# Designing a minibinder against CtrA

The target is the cell cycle response regulator CtrA from Methylocystaceae.

Target sequence: MRVLMVEDEPEMARLVERKLARSGFVADRVGSLDETIEALRQHKYSLVLLDRRLPDGDAVSVLPAIRRLQPSIRIVMMTARNAVDDRIEGLDAGADDYVTKPFDANELVARVRACLRRLGGGEAPPPIAVGGIVFNPETRDVSVNGANVLFHKRERALLDILLLNAGRAVLRDRLLAEIYGFADDVQANALSMLVSRLRRRLLDLDAGVEIHTARDVGYLLSERKEK

Starting binder sequence: MKKDLKKMSLEELQDLMDELVEKYGEDSPIGYAKYNDPEDYEDRLINLISRGASKEEREAYKNEFKKDLRKMLEEFDPEEMEKLKQ

Modelled complex:
Amino acid sequence: MRVLMVEDEPEMARLVERKLARSGFVADRVGSLDETIEALRQHKYSLVLLDRRLPDGDAVSVLPAIRRLQPSIRIVMMTARNAVDDRIEGLDAGADDYVTKPFDANELVARVRACLRRLGGGEAPPPIAVGGIVFNPETRDVSVNGANVLFHKRERALLDILLLNAGRAVLRDRLLAEIYGFADDVQANALSMLVSRLRRRLLDLDAGVEIHTARDVGYLLSERKEK
Amino acid sequence: MKKDLKKMSLEELQDLMDELVEKYGEDSPIGYAKYNDPEDYEDRLINLISRGASKEEREAYKNEFKKDLRKMLEEFDPEEMEKLKQ
Repeated sequence: MRVLMVEDEPEMARLVERKLARSGFVADRVGSLDETIEALRQHKYSLVLLDRRLPDGDAVSVLPAIRRLQPSIRIVMMTARNAVDDRIEGLDAGADDYVTKPFDANELVARVRACLRRLGGGEAPPPIAVGGIVFNPETRDVSVNGANVLFHKRERALLDILLLNAGRAVLRDRLLAEIYGFADDVQANALSMLVSRLRRRLLDLDAGVEIHTARDVGYLLSERKEK
Repeated sequence: MKKDLKKMSLEELQDLMDELVEKYGEDSPIGYAKYNDPEDYEDRLINLISRGASKEEREAYKNEFKKDLRKMLEEFDPEEMEKLKQ
């Protein structure tokens, strides 16, 4: 899931971006309304997390433009403590949810997750089972052969995308965008090295799955055919 | 750990902590110290900033955390950890 974080305070933006990344999201960040519009023209996001007060104005004023650019995007606003009036105004203007300052970091992530769950009509997605892997998209829990397993951050991001699309090839460019985001210094072989490490880890765990290279397209994960 | 921990920045101390946890494992004493805190340092800082904390208040919190982190690293004995891994 790719999230756009809109916050002009650099330390908060960095901290929230890292919190979202540790929580299994790919997060990009911008610091203004103009940059928000530009990012939405260039990249597809599942959700925008939007501070209401930005250097170039009130974010409520651009909600119609955000919705026109990406009609399916979820919009979560971060608002000041005078919550009732701001909450009503934000929801009337087209926001899907909001978080009142001050907020808990875990509360922020929980609201982002809840808002993204509603993309599919408000139902929790069922757990995904492929070979010996069981993945719960809501909780982000992954187990292999009944045991909880820890993965390196980027290995986990790759695994999650492949599991969500099990049996179907995921395009190389999509994987790069979803795993690395705005990173400008991504080496040309970064994705292939990451796939190789994940492939080795899944084999070592006897996970019962294979990651196939779809030549000139990308990668897919499927259940390994057994003997 | 003969590095001069008092001269290290907060980022350098955090990188050292992460390096030691990777080397000795999450179930080692250094791993427990990192993961048994019920609130992560960054989560607390997010909350503090969301409350409107001034830059001075943020720096005071960072300095207190840096002091606590340095103390934890000063108490870590890598020679003792190598013996326990056997």

All structures and outcomes described here are predicted by computation, not measured in a laboratory.

## Mutant 1

Q: What do the binder edits E11K, E26Y, N47Y and I49Y do? On helix 2, Asn47 hydrogen-bonds to the backbone of target Phe103, and Ile49 rests against target Glu11 and Met12. Binder Glu11 and Glu26 have no lasting contacts.

A: The mutant ranks higher than the start and becomes the running best. The binder shifts, with Tyr47 against target Pro102 and Tyr26 against target His212 and Leu220, while Lys11 stays free. Tyr49 adds target Glu9 and Leu15 as neighbours and hydrogen-bonds to target Glu11. The broader aromatic surfaces may outweigh the salt bridges that binder Arg58 loses, though no single edit can be credited.

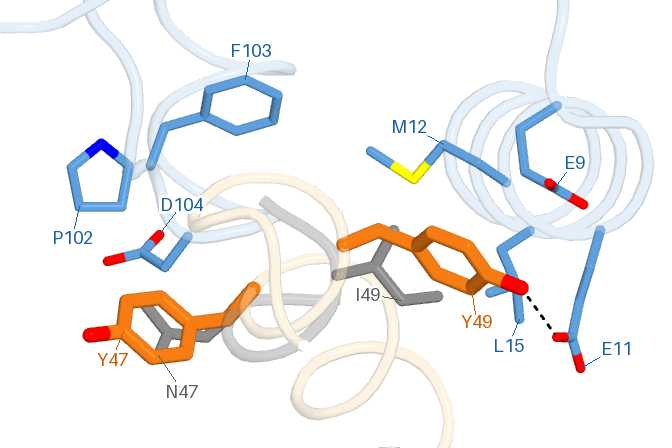
I49Y and N47Y near target Glu11, Met12 and Pro102, with old side chains in gray, new ones in orange and target residues in blue. Dashes in these pictures mark polar contacts in a single prediction; some don't hold up in repeat predictions, and the text doesn't count them.

## Mutant 2

Q: How do Y35G, L45F, I46L and Y49D fare? Binder Tyr35 touches target Ala169 and Leu220. Leu45, Ile46 and Tyr49 surround target Leu15, with Tyr49 also reaching target Glu9 and Glu11.

A: This combination ranks far lower than the running best. The binder cannot be placed reliably, so its new contacts are unknown. Plausibly, Asp49 is repelled by the target's glutamates and Gly35 weakens helix 2.

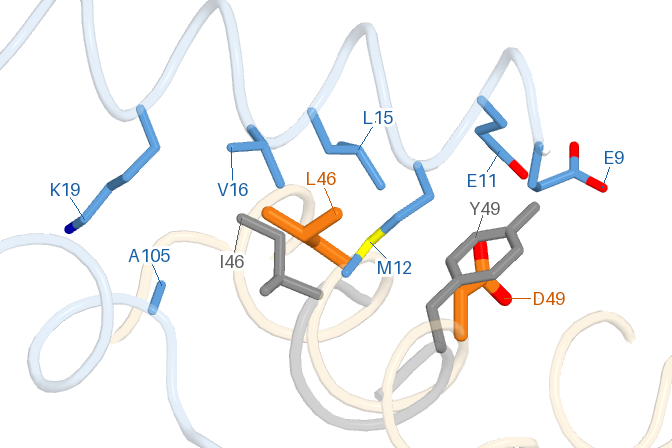
I46L and Y49D overlaid on the earlier pose, beside target Glu9, Glu11, Met12 and Leu15.

## Mutant 3

Q: What about L45M, I46E, Y49W and R51Y? Binder Leu45, Ile46 and Tyr49 share target Leu15, Ile46 extends to target Val16, Phe103 and Ala105, and Arg51 leans on target Pro102.

A: It ranks far lower, and no dependable binding arrangement emerges. Putting charged Glu46 into a largely hydrophobic patch is a likely cost, although the other edits may contribute.

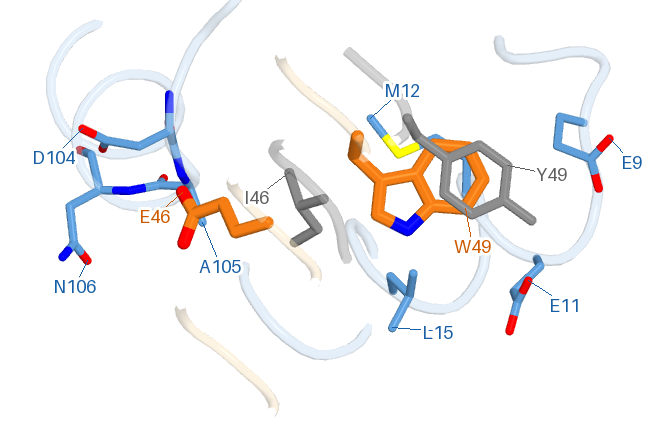
I46E and Y49W overlaid on the earlier pose, near target Glu11, Met12, Leu15 and Ala105.

## Mutant 4

Q: What follows from K7D, A33K, D40S and R51S? Binder Lys7 and Ala33 have no regular partners, Asp40 forms a salt bridge with target Arg168, and Arg51 touches target Pro102.

A: The design ranks higher, and all four edits carry forward. Ser51 still meets Pro102, while the other new residues make no stable contact. In a shifted pose, helix 1 engages: binder Lys11 lies against target Arg14, and binder Gln14 hydrogen-bonds to that arginine and touches target Arg18. The benefit may therefore be indirect.

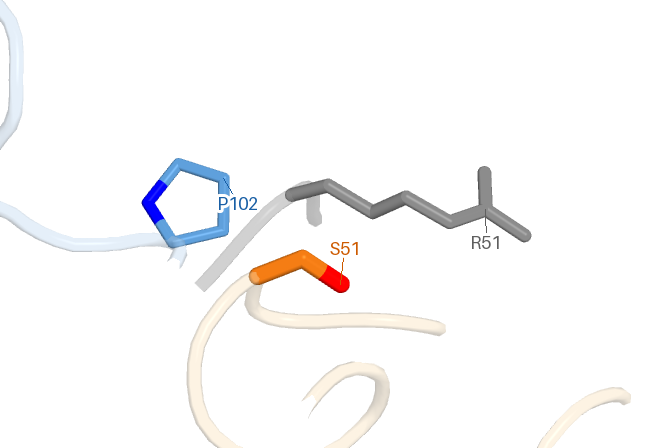
R51S beside target Pro102.

## Mutant 5

Q: Where do Y32L, I46L, Y49I and K66L lead? Binder Ile46 contacts target Leu15, Val16, Phe103 and Ala105, and Tyr49 hydrogen-bonds to target Glu11. Tyr32 and Lys66 are unengaged.

A: The result ranks lower. Leu46 covers the same patch plus target Met12, Leu32 grazes target Ala214, and Leu66 remains free. Ile49 loses the hydrogen bond, and the binder moves, giving up its Lys11 and Gln14 contacts while Arg58 regains its salt bridges. The losses may explain the drop, but the edits cannot be separated.

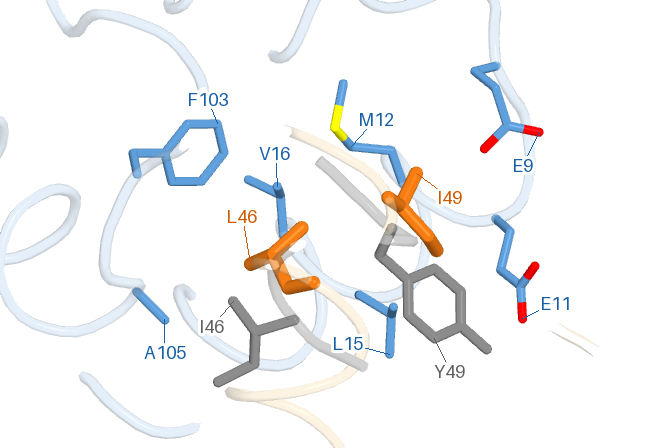
I46L and Y49I among target Glu11, Met12, Leu15 and Phe103.

## Mutant 6

Q: What does E42D do alone? Binder Glu42, on helix 2, touches target Leu15 and forms a salt bridge with target Arg18.

A: Shortening the acid ranks lower. Asp42 keeps both partners and even adds a salt bridge to target Arg22 as the pose shifts, so the contacts do not explain the result.

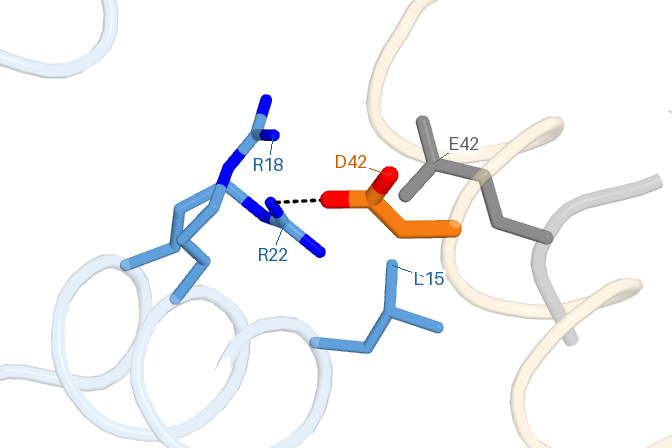
E42D with target Leu15, Arg18 and Arg22.

## Mutant 7

Q: How does the binder respond to R58V? In the running best, Arg58 on helix 3 has no persistent target contact.

A: With valine it ranks lower. Val58 only brushes target Glu11, and repositioning brings binder Glu59 near that same acid while undoing the Lys11 and Gln14 contacts. Arg58 may help balance the local negative charge even without a salt bridge.

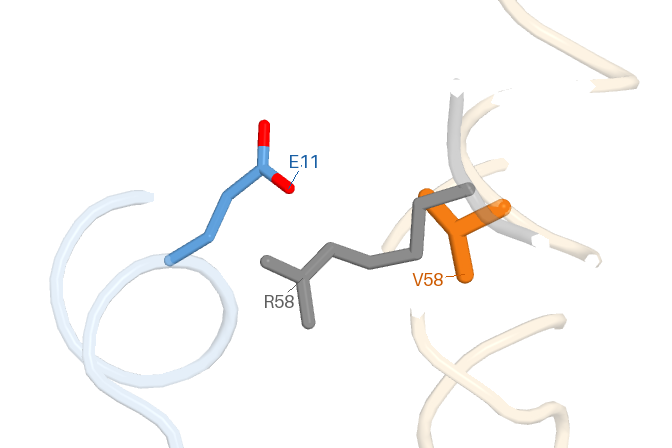
R58V near target Glu11.

## Mutant 8

Q: What is the effect of P38V? Binder Pro38 lies in helix 2 without a regular target partner.

A: This mutant ranks higher and is the new running best. Val38 is also unengaged, but neighbouring Glu39 gains packing and a salt bridge with target Arg22. Proline lacks the backbone hydrogen used in helical bonding, so replacing it may settle this stretch of helix.

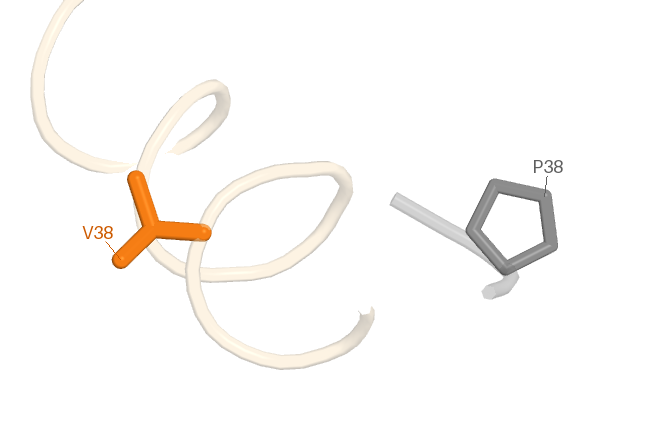
P38V, with no target residue close enough to draw.

## Mutant 9

Q: What happens with D7K, L10Y, Y26E and Y47S? Binder Asp7 is free, and Leu10 skims target Glu11 and Arg14. Loop residue Tyr26 lies against target Leu150, Phe151 and His152, while Tyr47 covers target Pro102 and Phe103.

A: Together they rank far lower. Lys7 and Tyr10 make little or no contact. Glu26 hydrogen-bonds to the backbone of Phe151 and His152 but approaches target Glu155, and Ser47 trades ring packing for a hydrogen bond to the Phe103 backbone. Lost packing and charge repulsion are both possible causes.

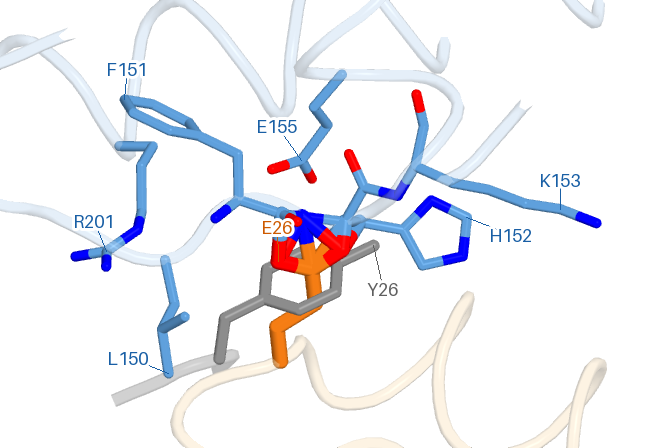
Y26E beside target Leu150, Phe151, His152 and Glu155.

## Mutant 10

Q: How does E42D fare with Val38 in place? Binder Glu42 now lies against target Leu15 and Arg18, forming salt bridges with Arg18 and Arg22.

A: Again it ranks lower. Asp42 retains both bridges but loses the packing, and binder Asp43 loses its bridge to Arg22. Both tests of this edit suggest that glutamate's length matters as well as its charge.

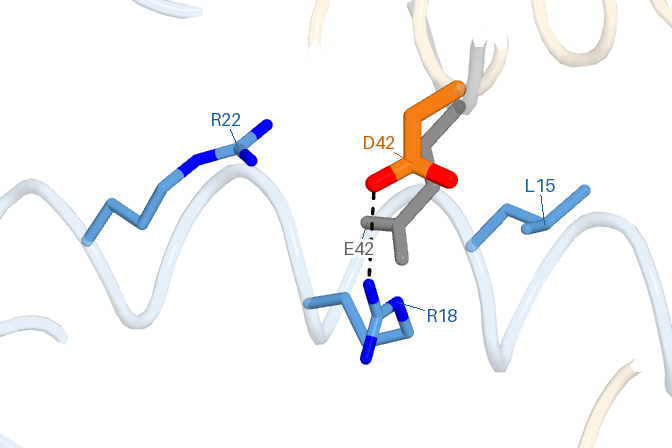
E42D facing target Leu15, Arg18 and Arg22.

## Mutant 11

Q: What comes of K11E, Q14E, Y26E and Y35K? Binder Lys11 and Gln14 meet target Arg14, Tyr26 lies along target Leu150 to His152, and Tyr35 touches Leu150.

A: It ranks about the same, so the running best stays. The pose shifts, and Glu26 and Lys35 are disengaged. Binder Glu11 still touches target Arg14, with which Glu14 now forms a salt bridge. Either that bridge compensates or the two tyrosines contribute little.

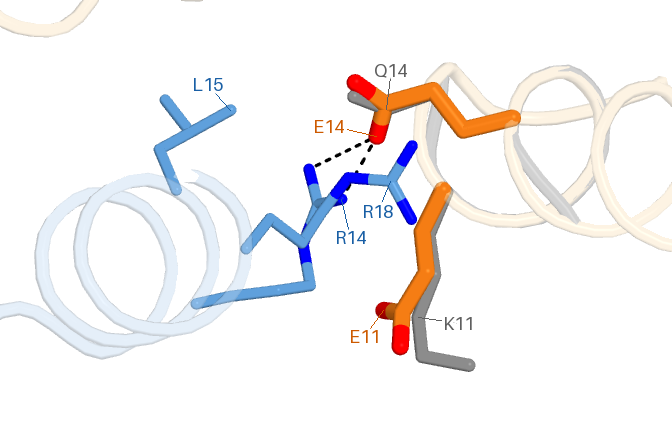
Q14E and K11E near target Arg14, Leu15 and Arg18.

## Mutant 12

Q: What do Y26V, E42D, I46A and Y47A do together? Binder Tyr26 meets target Leu150 to His152, and Glu42 pairs with target Arg18 and Arg22. Ile46 contacts target Leu15, Val16 and Ala105, and Tyr47 covers target Pro102 and Phe103.

A: The mutant ranks far lower. Val26 keeps only Leu150, Asp42 loses Arg22, Ala46 keeps only Leu15, and Ala47 scarcely reaches its partners. The smaller side chains probably leave hydrophobic surface uncovered, adding to the cost seen for E42D alone.

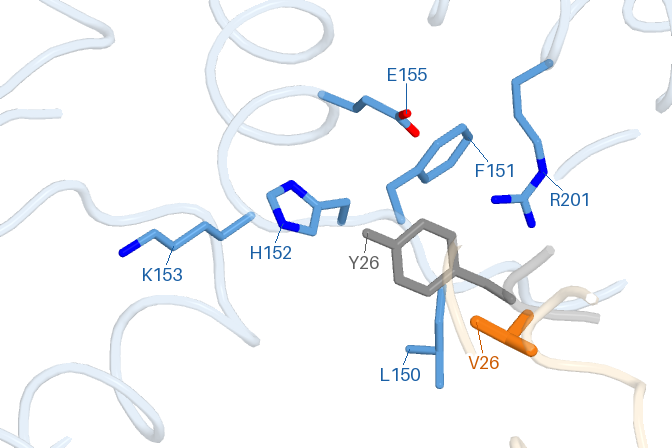
Y26V next to target Leu150, Phe151 and His152.

## Mutant 13

Q: What is the result of Y32K? Binder Tyr32, on helix 2, makes no sustained contact with the target.

A: The ranking is essentially unchanged, and the edit is not kept. Lys32 finds no partner either, which suggests some freedom at this position.

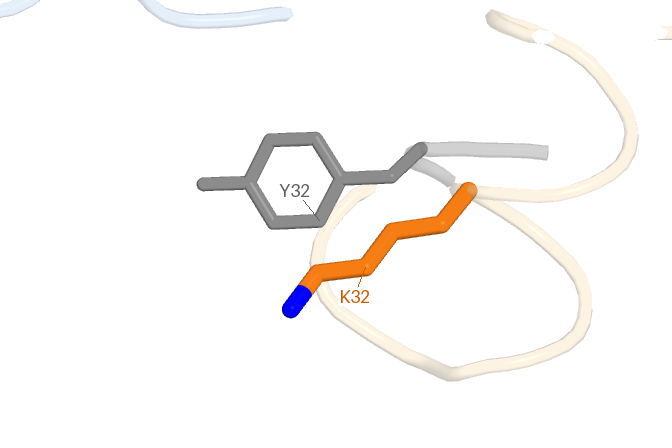
Y32K, with no target residue near enough to show.

## Mutant 14

Q: How do L10I, Q14H, E22K and Y26F turn out? Binder Leu10 grazes target Glu11 and Arg14, and Gln14 hydrogen-bonds to that arginine. Binder Glu22 pairs with target Arg197, and Tyr26 meets target Leu150 to His152.

A: This set ranks far lower. The binder moves, none of the new residues holds a contact, and binder Asp18 loses its salt bridge to target Arg18. Placing a positive charge opposite Arg197 is a plausible cause, though untested alone.

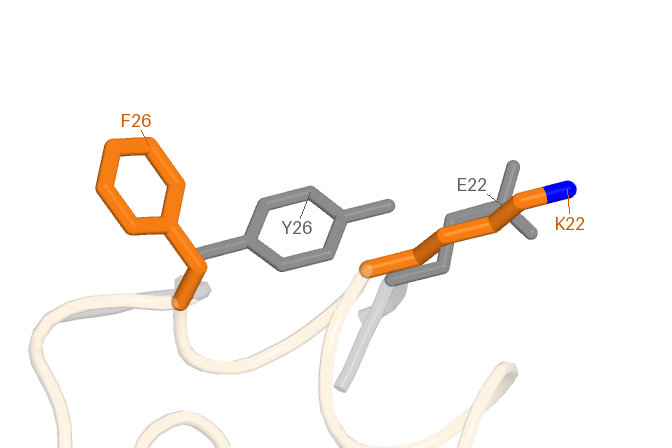
Y26F and E22K, with no target residue within drawing range.

## Mutant 15

Q: What does E39S change? Binder Glu39 rests against target Arg22 and forms a salt bridge with it.

A: The mutant ranks about level with the running best and is not adopted. Ser39 hydrogen-bonds to Arg22, while binder Asp43 loses its bridge there. A neutral polar side chain seems sufficient at position 39.

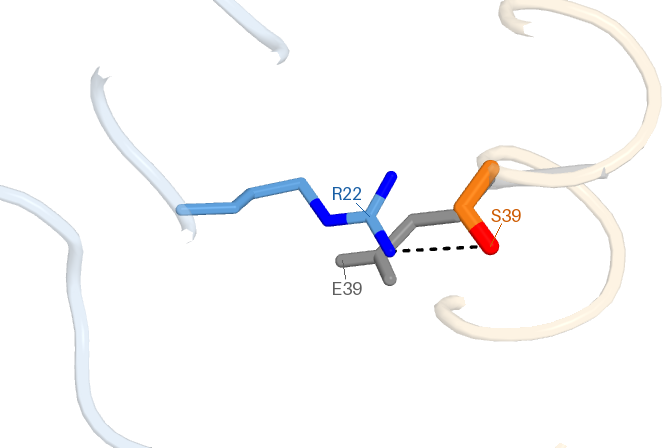
E39S beside target Arg22.

## Mutant 16

Q: What results from E22Q, G25Q, Y26H and S50Y? Binder Glu22 pairs with target Arg197, Gly25 is free, Tyr26 meets target Leu150 to His152, and Ser50 hydrogen-bonds to the backbone of target Phe103.

A: The design ranks lower. In a shifted pose, Tyr50 hydrogen-bonds to target Glu7 and contacts target Met12, Met78, Lys101 and Phe103. Gln22 and Gln25 hydrogen-bond to target Glu155 and Arg201 respectively, while His26 makes only glancing contact. These gains apparently fail to repay the lost backbone bond and the salt bridges to target Arg197 and Arg22.

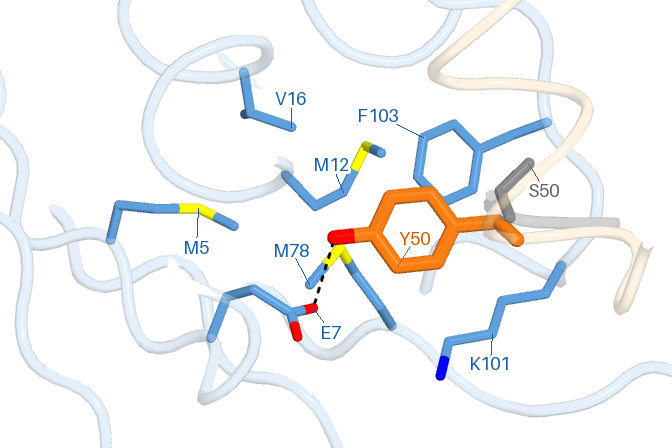
S50Y among target Glu7, Met12, Met78, Lys101 and Phe103.

## What the predictions favor

The best design overall is mutant 8, which ranks far higher than the start and has a confidently predicted interface. It carries K7D, E11K, E26Y, A33K, P38V, D40S, N47Y, I49Y and R51S.

Final sequence: MKKDLKDMSLKELQDLMDELVEKYGYDSPIGYKKYNDVESYEDRLIYLYSSGASKEEREAYKNEFKKDLRKMLEEFDPEEMEKLKQ

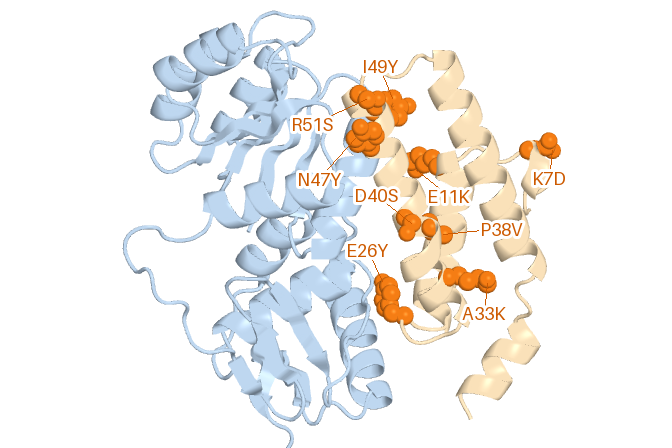
The final complex, with the target in pale blue, the binder in pale orange and side chains that differ from the start as orange spheres.

The predictions favor a hydrophobic centre on binder helix 2. Leu45 and Ile46 meet target Leu15, Tyr47 covers target Pro102 and Phe103, and Tyr49 combines packing with a hydrogen bond to target Glu11. Small, polar Ser50 bonds to the target backbone. These preferences are inferred from grouped edits.

Around that centre, binder acids face the target's basic residues: Glu42 and Asp43 engage the cluster of Arg18, Lys19 and Arg22, while Glu22 and Asp27 reach Arg197 and Arg201. Single edits favor glutamate over aspartate at binder position 42 and, without steady target contact, valine over proline at 38 and arginine over valine at 58. Position 32 tolerates lysine, and 39 tolerates serine.

The predictions argue against combinations that put acids at binder positions 46 or 49, shrink 46 and 47, reverse the charge at 22, or add bulk at 50.